# An antibody Fv against a bacterial SCP2 domain

The binder covered a largely helical surface of a bacterial SCP2 domain-containing protein, where methionine, phenylalanine and other nonpolar side chains lay among polar residues and short loops.

Target sequence: MSTPEQIFTEMNDRITKEKASKINSTYLFDIGGDGGGKWFADLTRAEGPYIEKKDAEAKCTITVPKAEDWVAIASGKLNATSAFMQGKIKVKGDMSLAMKLQSLLS

Starting antibody: VH: QVQLQESGAELVRPGASVKLSCKASGYTSTNDYMNWVKQRPGQGLEWIGNIAPKNGKTNYNQKFKDKATLTVDKSSNTAYIQLSSPTSEDSAVYYCTRLSFLQEYWGQGTTLTVSA VL: DIQLTQSPALMSASPGEKVTMTCSASSSIGYSYWYQQKPRSSPKPWIYLTSKLESGVPARFSGSGSGTSYSLTISSMEAEDAATYYCQQLYSVRLTFGGGTKLELK

Predicted structure:
Amino acid sequence: MSTPEQIFTEMNDRITKEKASKINSTYLFDIGGDGGGKWFADLTRAEGPYIEKKDAEAKCTITVPKAEDWVAIASGKLNATSAFMQGKIKVKGDMSLAMKLQSLLS
Amino acid sequence: QVQLQESGAELVRPGASVKLSCKASGYTSTNDYMNWVKQRPGQGLEWIGNIAPKNGKTNYNQKFKDKATLTVDKSSNTAYIQLSSPTSEDSAVYYCTRLSFLQEYWGQGTTLTVSA
Amino acid sequence: DIQLTQSPALMSASPGEKVTMTCSASSSIGYSYWYQQKPRSSPKPWIYLTSKLESGVPARFSGSGSGTSYSLTISSMEAEDAATYYCQQLYSVRLTFGGGTKLELK
Repeated sequence: MSTPEQIFTEMNDRITKEKASKINSTYLFDIGGDGGGKWFADLTRAEGPYIEKKDAEAKCTITVPKAEDWVAIASGKLNATSAFMQGKIKVKGDMSLAMKLQSLLS
Repeated sequence: QVQLQESGAELVRPGASVKLSCKASGYTSTNDYMNWVKQRPGQGLEWIGNIAPKNGKTNYNQKFKDKATLTVDKSSNTAYIQLSSPTSEDSAVYYCTRLSFLQEYWGQGTTLTVSA
Repeated sequence: DIQLTQSPALMSASPGEKVTMTCSASSSIGYSYWYQQKPRSSPKPWIYLTSKLESGVPARFSGSGSGTSYSLTISSMEAEDAATYYCQQLYSVRLTFGGGTKLELK
């Protein structure tokens, strides 16, 4: 079973310079529950690593109160749009950046 | 930016199986569902079903479960809908759509005409 | 599946008139999405997340609502607004659309 930390490590490994430059902004992922924490994604960097476990101000903050929901979203077992509509994902800040979330998960 | 290019118009006889395609370009994510939507002349939009490219998981509208088969070819980023035993009720425009987080992209539509 | 009922099915408006159409859901959907469709054209995304306008959509359009009740409003009808409008829910991966409201120029 994957953990939030494993998910973010894999996400970081999959972010290409091309994807980062297209987004060119910052995210904070605030994952609650056991195995949770805060992960800061800085896609304004010219090269990786792009994601690190820390709290920082970001243009888009994505909050997932239950770690199991984040794991399900990242694995594709739970659709991210449906999760948002159901209140399992909360977004603060730039909504256009949030709309690129599935690009980051894949 | 995502672009969805659907196959060209089809004219078929009743009973002749038909397979329509939808190729995605620009951005791709294996977690995004590719949806198919039917619209008959002068009628509303009906969701047929969807398929996740990552694992081939499908969801079908019960109305279309025995009519449509959805598949995907990951290497070409192309989704397909196959319609079995077409009748005049299947004459419609078929749209593919792709839902990226909170954002939906539409193909141009493929007109299928089933004529005796 | 979540049913969406649009009302009215057909309406007319003169240039300059305020237009309001509704979309009612059989259960809470979080947010509504709206599409504009003109003859011989594919549906165009029009309003997302209940109230946000897609790029290029005139400011006279607005969306509102919550829970099971949503609406699309045109503050002042223009000839180009004559079209059929569909609402959609994304709460479930099993998508559903309203039956449409056909708006005609009087």

Every structure and binding change described here came from a computational prediction, and none was observed in an experiment. Antibody residues carry H: for the heavy chain or L: for the light chain and are numbered sequentially along each. Residues without a prefix belong to the target.

At the start, the third heavy-chain binding loop, CDR-H3, lay against Thr81, Phe84 and Met99, among others. The light chain covered Met85 and its neighbours, while CDR-H1 reached Gln102 and CDR-H2 reached Ser75. Each trial applied swaps to the working design, the best found up to that point, and was compared with it.

## CDR-H3 and the surrounding loops

Trial 1 introduced H:Leu99Ile + H:Phe101Met, and predicted affinity decreased sharply. In CDR-H3, H:Leu99 had rested on Thr81, and H:Phe101 had nestled among Ala80, Thr81, Phe84, Ala98, Leu101 and Gln102. The variant could not be placed reliably on the target. Flexible methionine may have filled that mostly nonpolar site less well than a ring, but this trial could not separate the swaps.

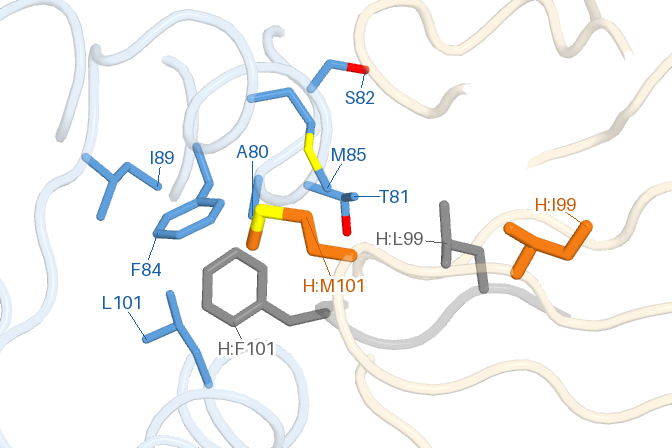
H:Leu99Ile + H:Phe101Met on the earlier pose near Ala80, Thr81, Phe84 and Leu101, with old side chains gray, new ones orange and target residues blue. Each close-up shows one of several predicted models, with close polar atoms joined by dashes; the text follows the consensus of the predictions, so the two can differ.

In trial 2, H:Asn31Phe caused a large decrease in predicted affinity. This CDR-H1 asparagine had only grazed Ile73, Ala74, Gly76 and Gln102, yet replacing it left the binding geometry uncertain. A bulky ring probably suited this helix end poorly, since it could offer no hydrogen bonds to the backbone there.

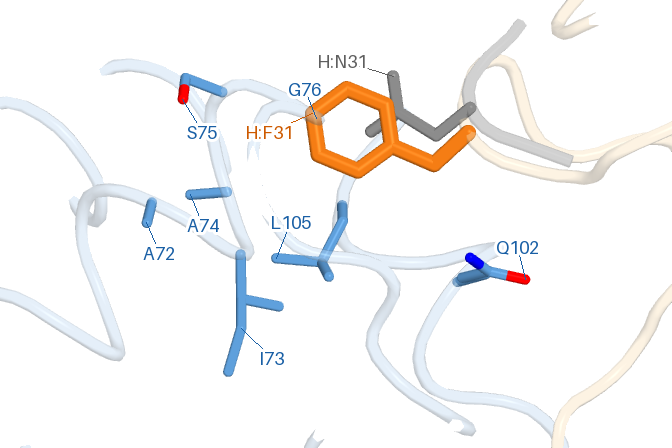
H:Asn31Phe on the earlier pose beside Ile73, Ala74, Gly76 and Gln102.

Trial 3, H:Ser100Asp + L:Gly30Lys, also decreased predicted affinity greatly. The CDR-H3 serine had brushed Thr81 and Gln102, and the CDR-L1 glycine had brushed Met85. No dependable model of the new complex emerged. Both swaps added bulk and charge where small residues had been, and either could have been disruptive.

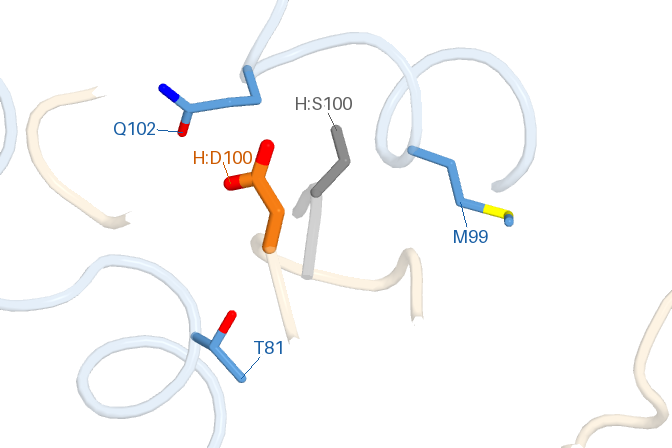
H:Ser100Asp near Thr81, Met99 and Gln102.

With H:Leu99Arg + L:Ser92Thr in trial 4, predicted affinity decreased steeply. The leucine had lain against Thr81, while the CDR-L3 serine had only skimmed Ser82. The variant's position was unresolved. A long, positive arginine may have been hard to accommodate beside Thr81, although the branched threonine could have contributed.

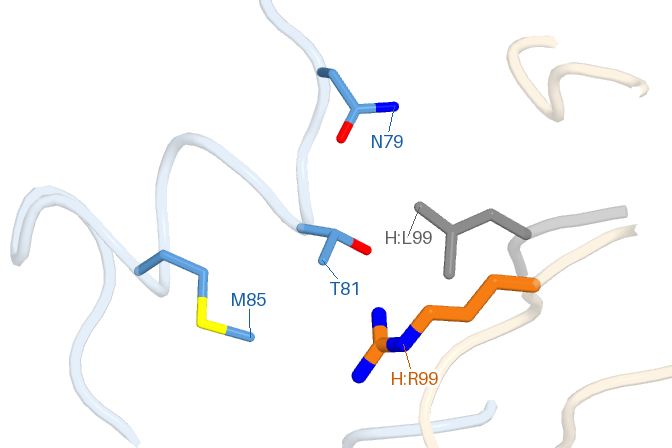
H:Leu99Arg on the earlier pose near Asn79, Thr81 and Met85.

## The CDR-H2 edge and the Met85 face

Trial 5 introduced H:Asn55Phe, and predicted affinity increased. The CDR-H2 asparagine had made no lasting contact, whereas phenylalanine lay against Gly76 and Lys77 in a target loop. Glycine leaves the backbone accessible and lysine has a long hydrocarbon stem, so together they plausibly offered a shelf for the ring. This variant became the working design.

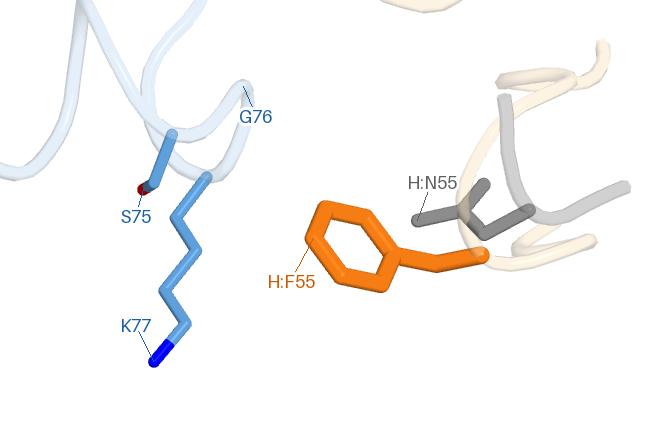
H:Asn55Phe beside Ser75, Gly76 and Lys77.

Trial 6 combined H:Tyr27Gly + L:Leu90Gln, which decreased predicted affinity. The CDR-H1 tyrosine had leaned on Gln102 and Ser103 and hydrogen-bonded to their backbone, and glycine kept none of this. In CDR-L3, glutamine retained the leucine's contact with Thr81 but lost Met85. New hydrogen bonds, from H:Ser29 to the Gln102 backbone and from the H:Ser100 backbone to Thr81, apparently did not make up for the losses.

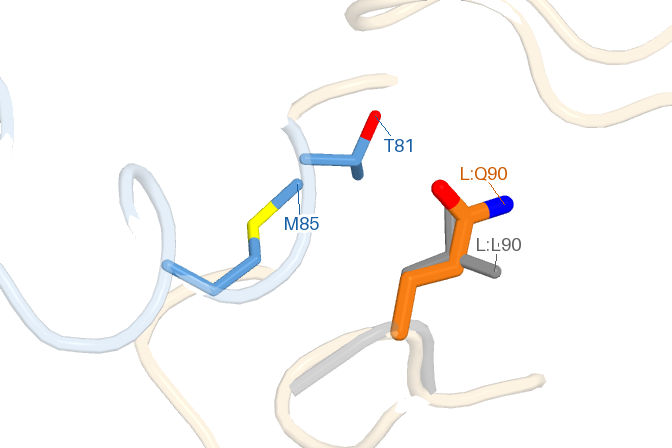
L:Leu90Gln near Thr81 and Met85.

For H:Leu102Pro + L:Tyr91Glu in trial 7, the decrease in predicted affinity was large. The CDR-H3 leucine had contacted Thr81, Phe84 and Met99 and formed a backbone hydrogen bond to Thr81. The CDR-L3 tyrosine had covered Met85 and Gln86, with its backbone bonded to Gln86. The variant yielded no trustworthy structure. Proline lacks a backbone NH and glutamate is a poor partner for methionine, so either swap might have been responsible.

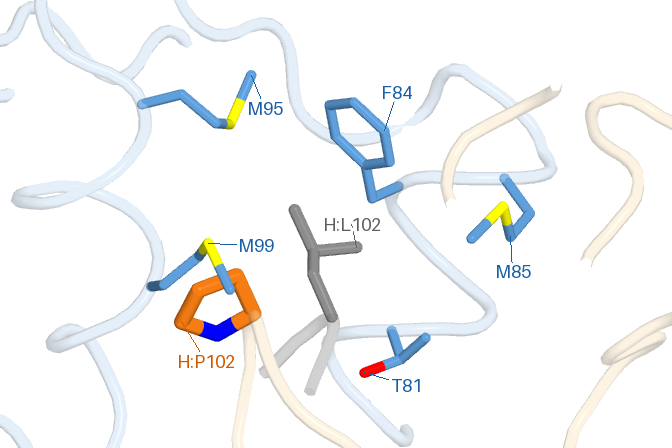
H:Leu102Pro on the earlier pose among Thr81, Phe84, Met95 and Met99.

Trial 8 made the single swap L:Gly30Val, and predicted affinity decreased markedly. Glycine had made only glancing contact with Met85, and the valine variant could not be positioned with confidence. As with the lysine in trial 3, there may have been no room for a side chain, or CDR-L1 may have needed a backbone shape that glycine readily adopts.

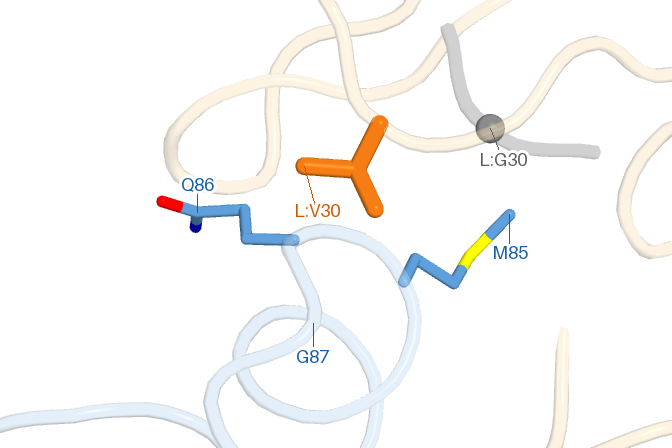
L:Gly30Val near Met85, Gln86 and Gly87.

In trial 9, L:Leu90Ile decreased predicted affinity. Isoleucine still touched both Thr81 and Met85, but neighbouring L:Tyr91 lost its backbone hydrogen bond to Gln86. Branching closer to the backbone may have nudged CDR-L3. Together with the earlier glutamine, this suggested that both shape and nonpolar character mattered here.

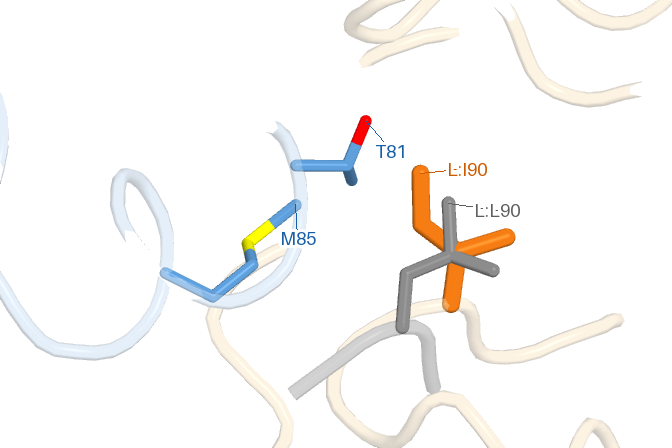
L:Leu90Ile beside Thr81 and Met85.

## Around Thr81 and Gln102

Trial 10 tested H:Leu99Ile alone, and predicted affinity was essentially unchanged. Isoleucine rested on Thr81 as leucine had, and the working design kept leucine. This tolerance pointed to H:Phe101Met as the likelier cause of the decrease in trial 1, though that trial had preceded the CDR-H2 swap.

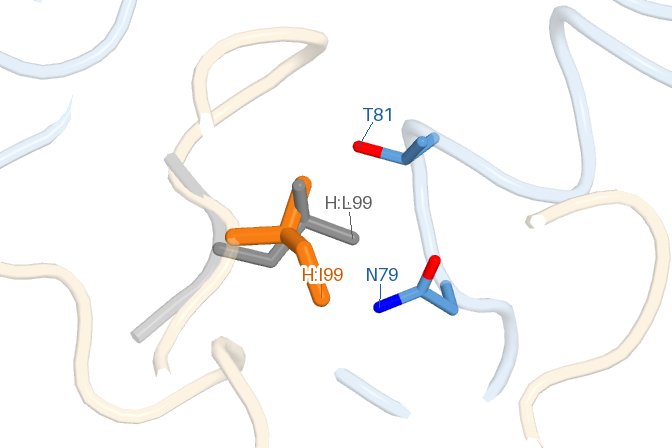
H:Leu99Ile near Asn79 and Thr81.

H:Asp32Leu, in trial 11, brought a large decrease in predicted affinity. The CDR-H1 aspartate had been in marginal contact with Gln102, and the leucine variant had no well-defined placement. So faint a contact did not explain the result. The carboxylate may have supported the antibody's own loops or suited the polar surroundings.

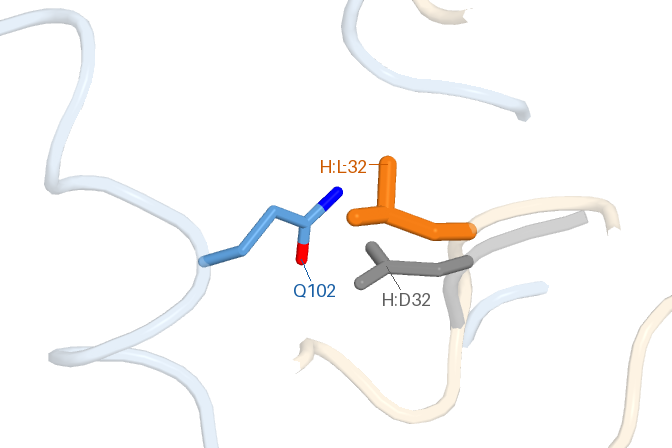
H:Asp32Leu on the earlier pose near Gln102.

Predicted affinity decreased strongly with H:Asn31Asp + L:Val93Ala in trial 12. The asparagine had by then been lying against Gly76, whereas aspartate only brushed Asn79 and Gln102. In CDR-L3, alanine gave up valine's contact with Asn79 and just reached Ser82. Aspartate, like phenylalanine, lacks asparagine's hydrogen-bond donor, which may have mattered near backbone carbonyls, but the shortened light-chain residue was also a possible cause.

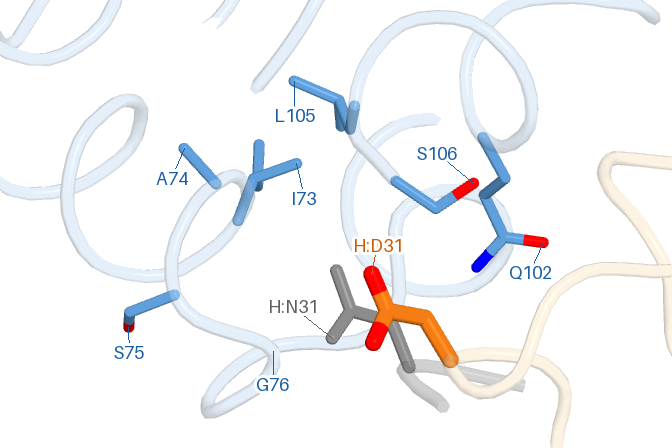
H:Asn31Asp near Ile73, Ala74, Gly76 and Gln102.

## The rim and centre of the interface

Trial 13 paired H:Lys54Arg + L:Ser92Asp, and predicted affinity increased. In CDR-H2, arginine preserved lysine's hydrogen bond to the Ser75 backbone and also lay against that residue. The light-chain aspartate skimmed Ser82 much as serine had, and H:Asp32 gained a hydrogen bond to Gln102. Arginine's flat, donor-rich tip plausibly suited the helix end, though its contribution was not isolated. Both swaps entered the working design.

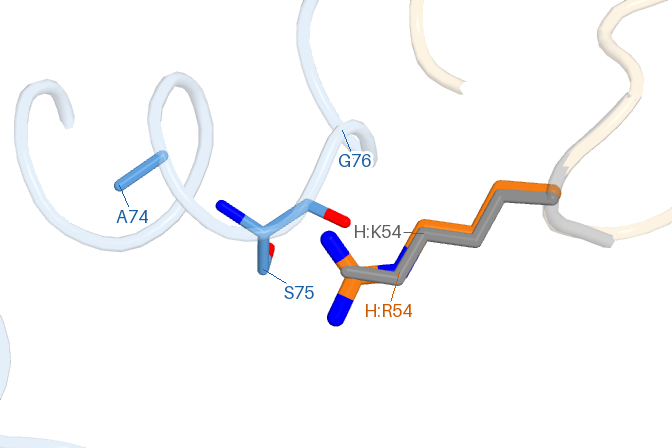
H:Lys54Arg beside Ala74, Ser75 and Gly76.

Trial 14, H:Phe101Trp + L:Ile29Val, decreased predicted affinity by a wide margin. Phenylalanine had been enclosed by Ala80, Thr81, Phe84, Ile89, Ala98 and Leu101, while the CDR-L1 isoleucine had scarcely reached Met85. No reliable complex was obtained. Considered alongside methionine, tryptophan suggested a pocket closely fitted to a phenyl ring, although neither replacement was tried alone.

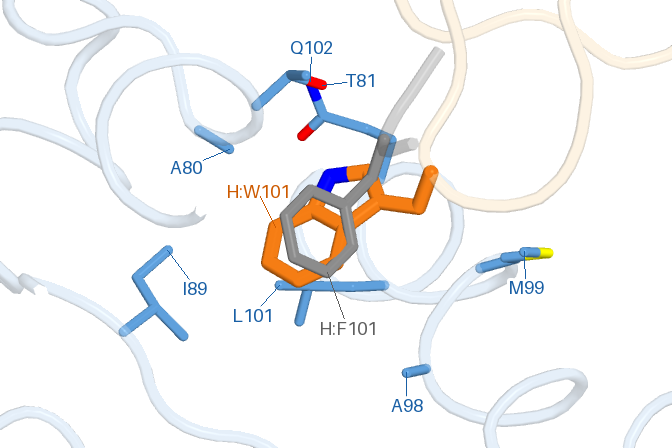
H:Phe101Trp on the earlier pose among Ala80, Thr81, Ile89, Ala98 and Leu101.

In trial 15, H:Asp32Ser + L:Tyr91Trp produced a large decrease in predicted affinity. The aspartate had hydrogen-bonded to Gln102, and the tyrosine had covered Met85 and Gln86 while its backbone bonded to Ser82 and Gln86. How the variant sat remained unclear. Serine, like leucine before it, removed the carboxylate, and tryptophan may have been too broad for the tyrosine's place.

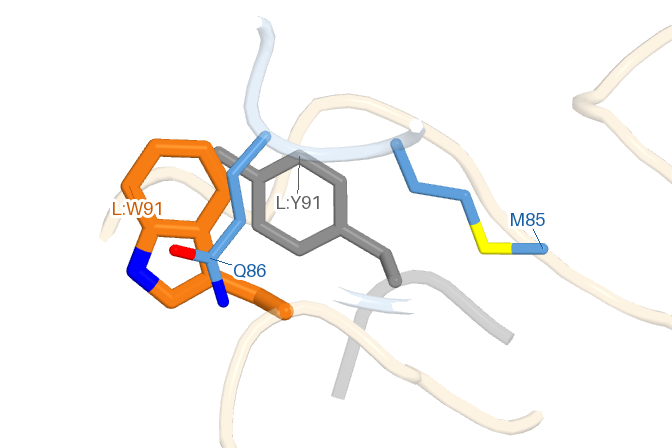
L:Tyr91Trp near Met85 and Gln86.

Trial 16 introduced H:Ser29Gln + L:Tyr31Glu and left predicted affinity about the same. In CDR-H1, glutamine lost serine's faint contacts with Gln102 and Ser106. In CDR-L1, glutamate kept tyrosine's contact with Met85 but lost Phe84. The bond from H:Asp32 to Gln102 also disappeared. These contacts may have been dispensable, or their loss offset in some unseen way. Neither swap was kept.

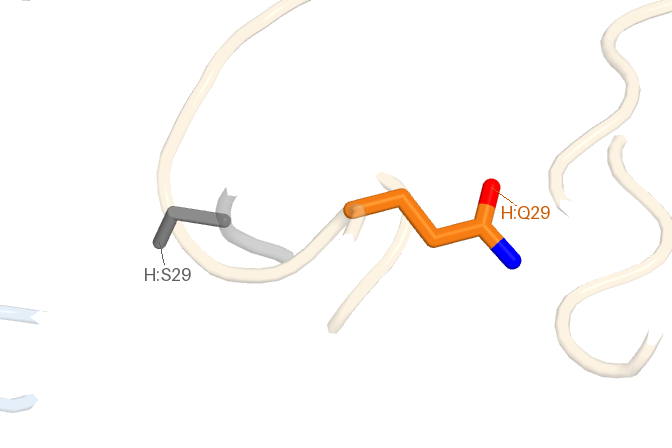
H:Ser29Gln with the old binder laid onto the new pose and no target residue close enough to be drawn.

With H:Ser29Gly + H:Leu99Glu in trial 17, predicted affinity increased. Glutamate kept leucine's contact with Thr81 and added hydrogen bonds to Asn79 and Thr81, while glycine brushed Gln102 and Ser106 as serine had. The H:Thr30 backbone gained a bond to Ser106, and H:Asn31 gained one to the Ile73 backbone. Bonds were lost from H:Asp32 to Gln102 and from the L:Leu90 and L:Tyr91 backbones to Ser82. Glutamate probably supplied acceptors that leucine, isoleucine and arginine lacked, and glycine may have let CDR-H1 settle differently. Their separate effects were unknown, and both were carried forward.

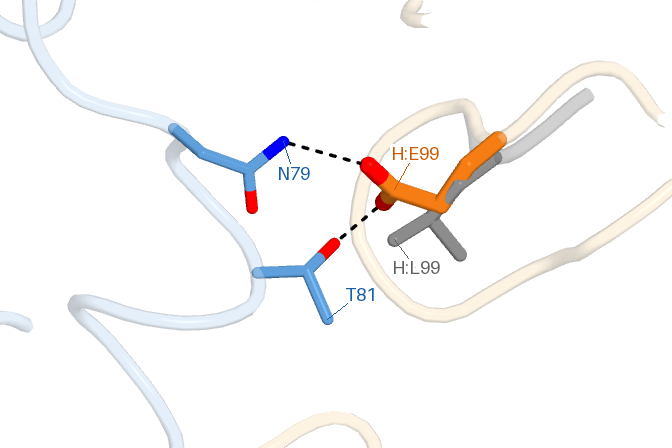
H:Leu99Glu beside Asn79 and Thr81.

## The whole binding surface

The best design came from trial 17 and carried H:Ser29Gly + H:Lys54Arg + H:Asn55Phe + H:Leu99Glu + L:Ser92Asp. Its predicted affinity had increased greatly over the start, and its interface was modelled with confidence.

Final antibody: VH: QVQLQESGAELVRPGASVKLSCKASGYTGTNDYMNWVKQRPGQGLEWIGNIAPRFGKTNYNQKFKDKATLTVDKSSNTAYIQLSSPTSEDSAVYYCTRESFLQEYWGQGTTLTVSA VL: DIQLTQSPALMSASPGEKVTMTCSASSSIGYSYWYQQKPRSSPKPWIYLTSKLESGVPARFSGSGSGTSYSLTISSMEAEDAATYYCQQLYDVRLTFGGGTKLELK

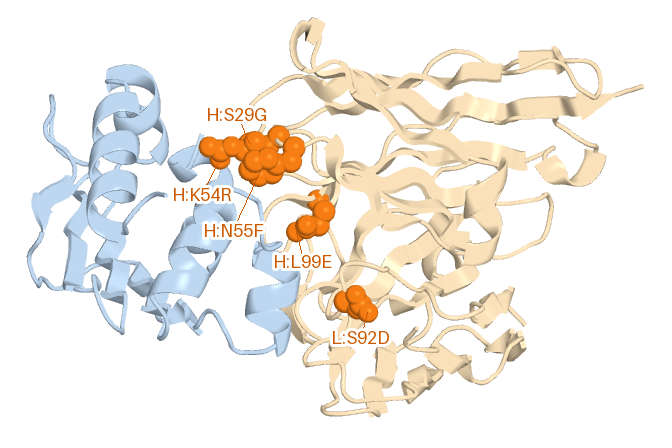
The final complex, with the target pale blue, the binder pale orange and side chains that differ from the start as orange spheres.

The predictions favored a closely fitted nonpolar centre. H:Phe101 occupied the pocket that included Phe84, Ile89, Val91 and Leu101, and H:Leu102 covered Thr81, Phe84 and Met99. Around Met85 they favored leucine at L:90, tyrosine at L:91 and glycine at L:30. L:Tyr33, L:Tyr48, L:Leu49 and H:Gln103 also covered the target's methionines, but were never varied.

At the edges, the preferred chemistry followed the local surface: an aromatic ring at H:55 against Gly76 and Lys77, and hydrogen-bond donors at H:31 and H:54 for the backbone from Ile73 to Ser75. Glutamate at H:99 suited polar Asn79 and Thr81. The support for that glutamate and for arginine at H:54 came from paired swaps.

The predictions argued against replacing H:Asn31 or H:Asp32, adding a side chain at L:30, or changing the shape of L:Leu90. Less directly, they discouraged reshaping H:Phe101 or L:Tyr91 and placing arginine at H:99, aspartate at H:100 or proline at H:102. Even a residue that hardly touched the target was not necessarily free to change.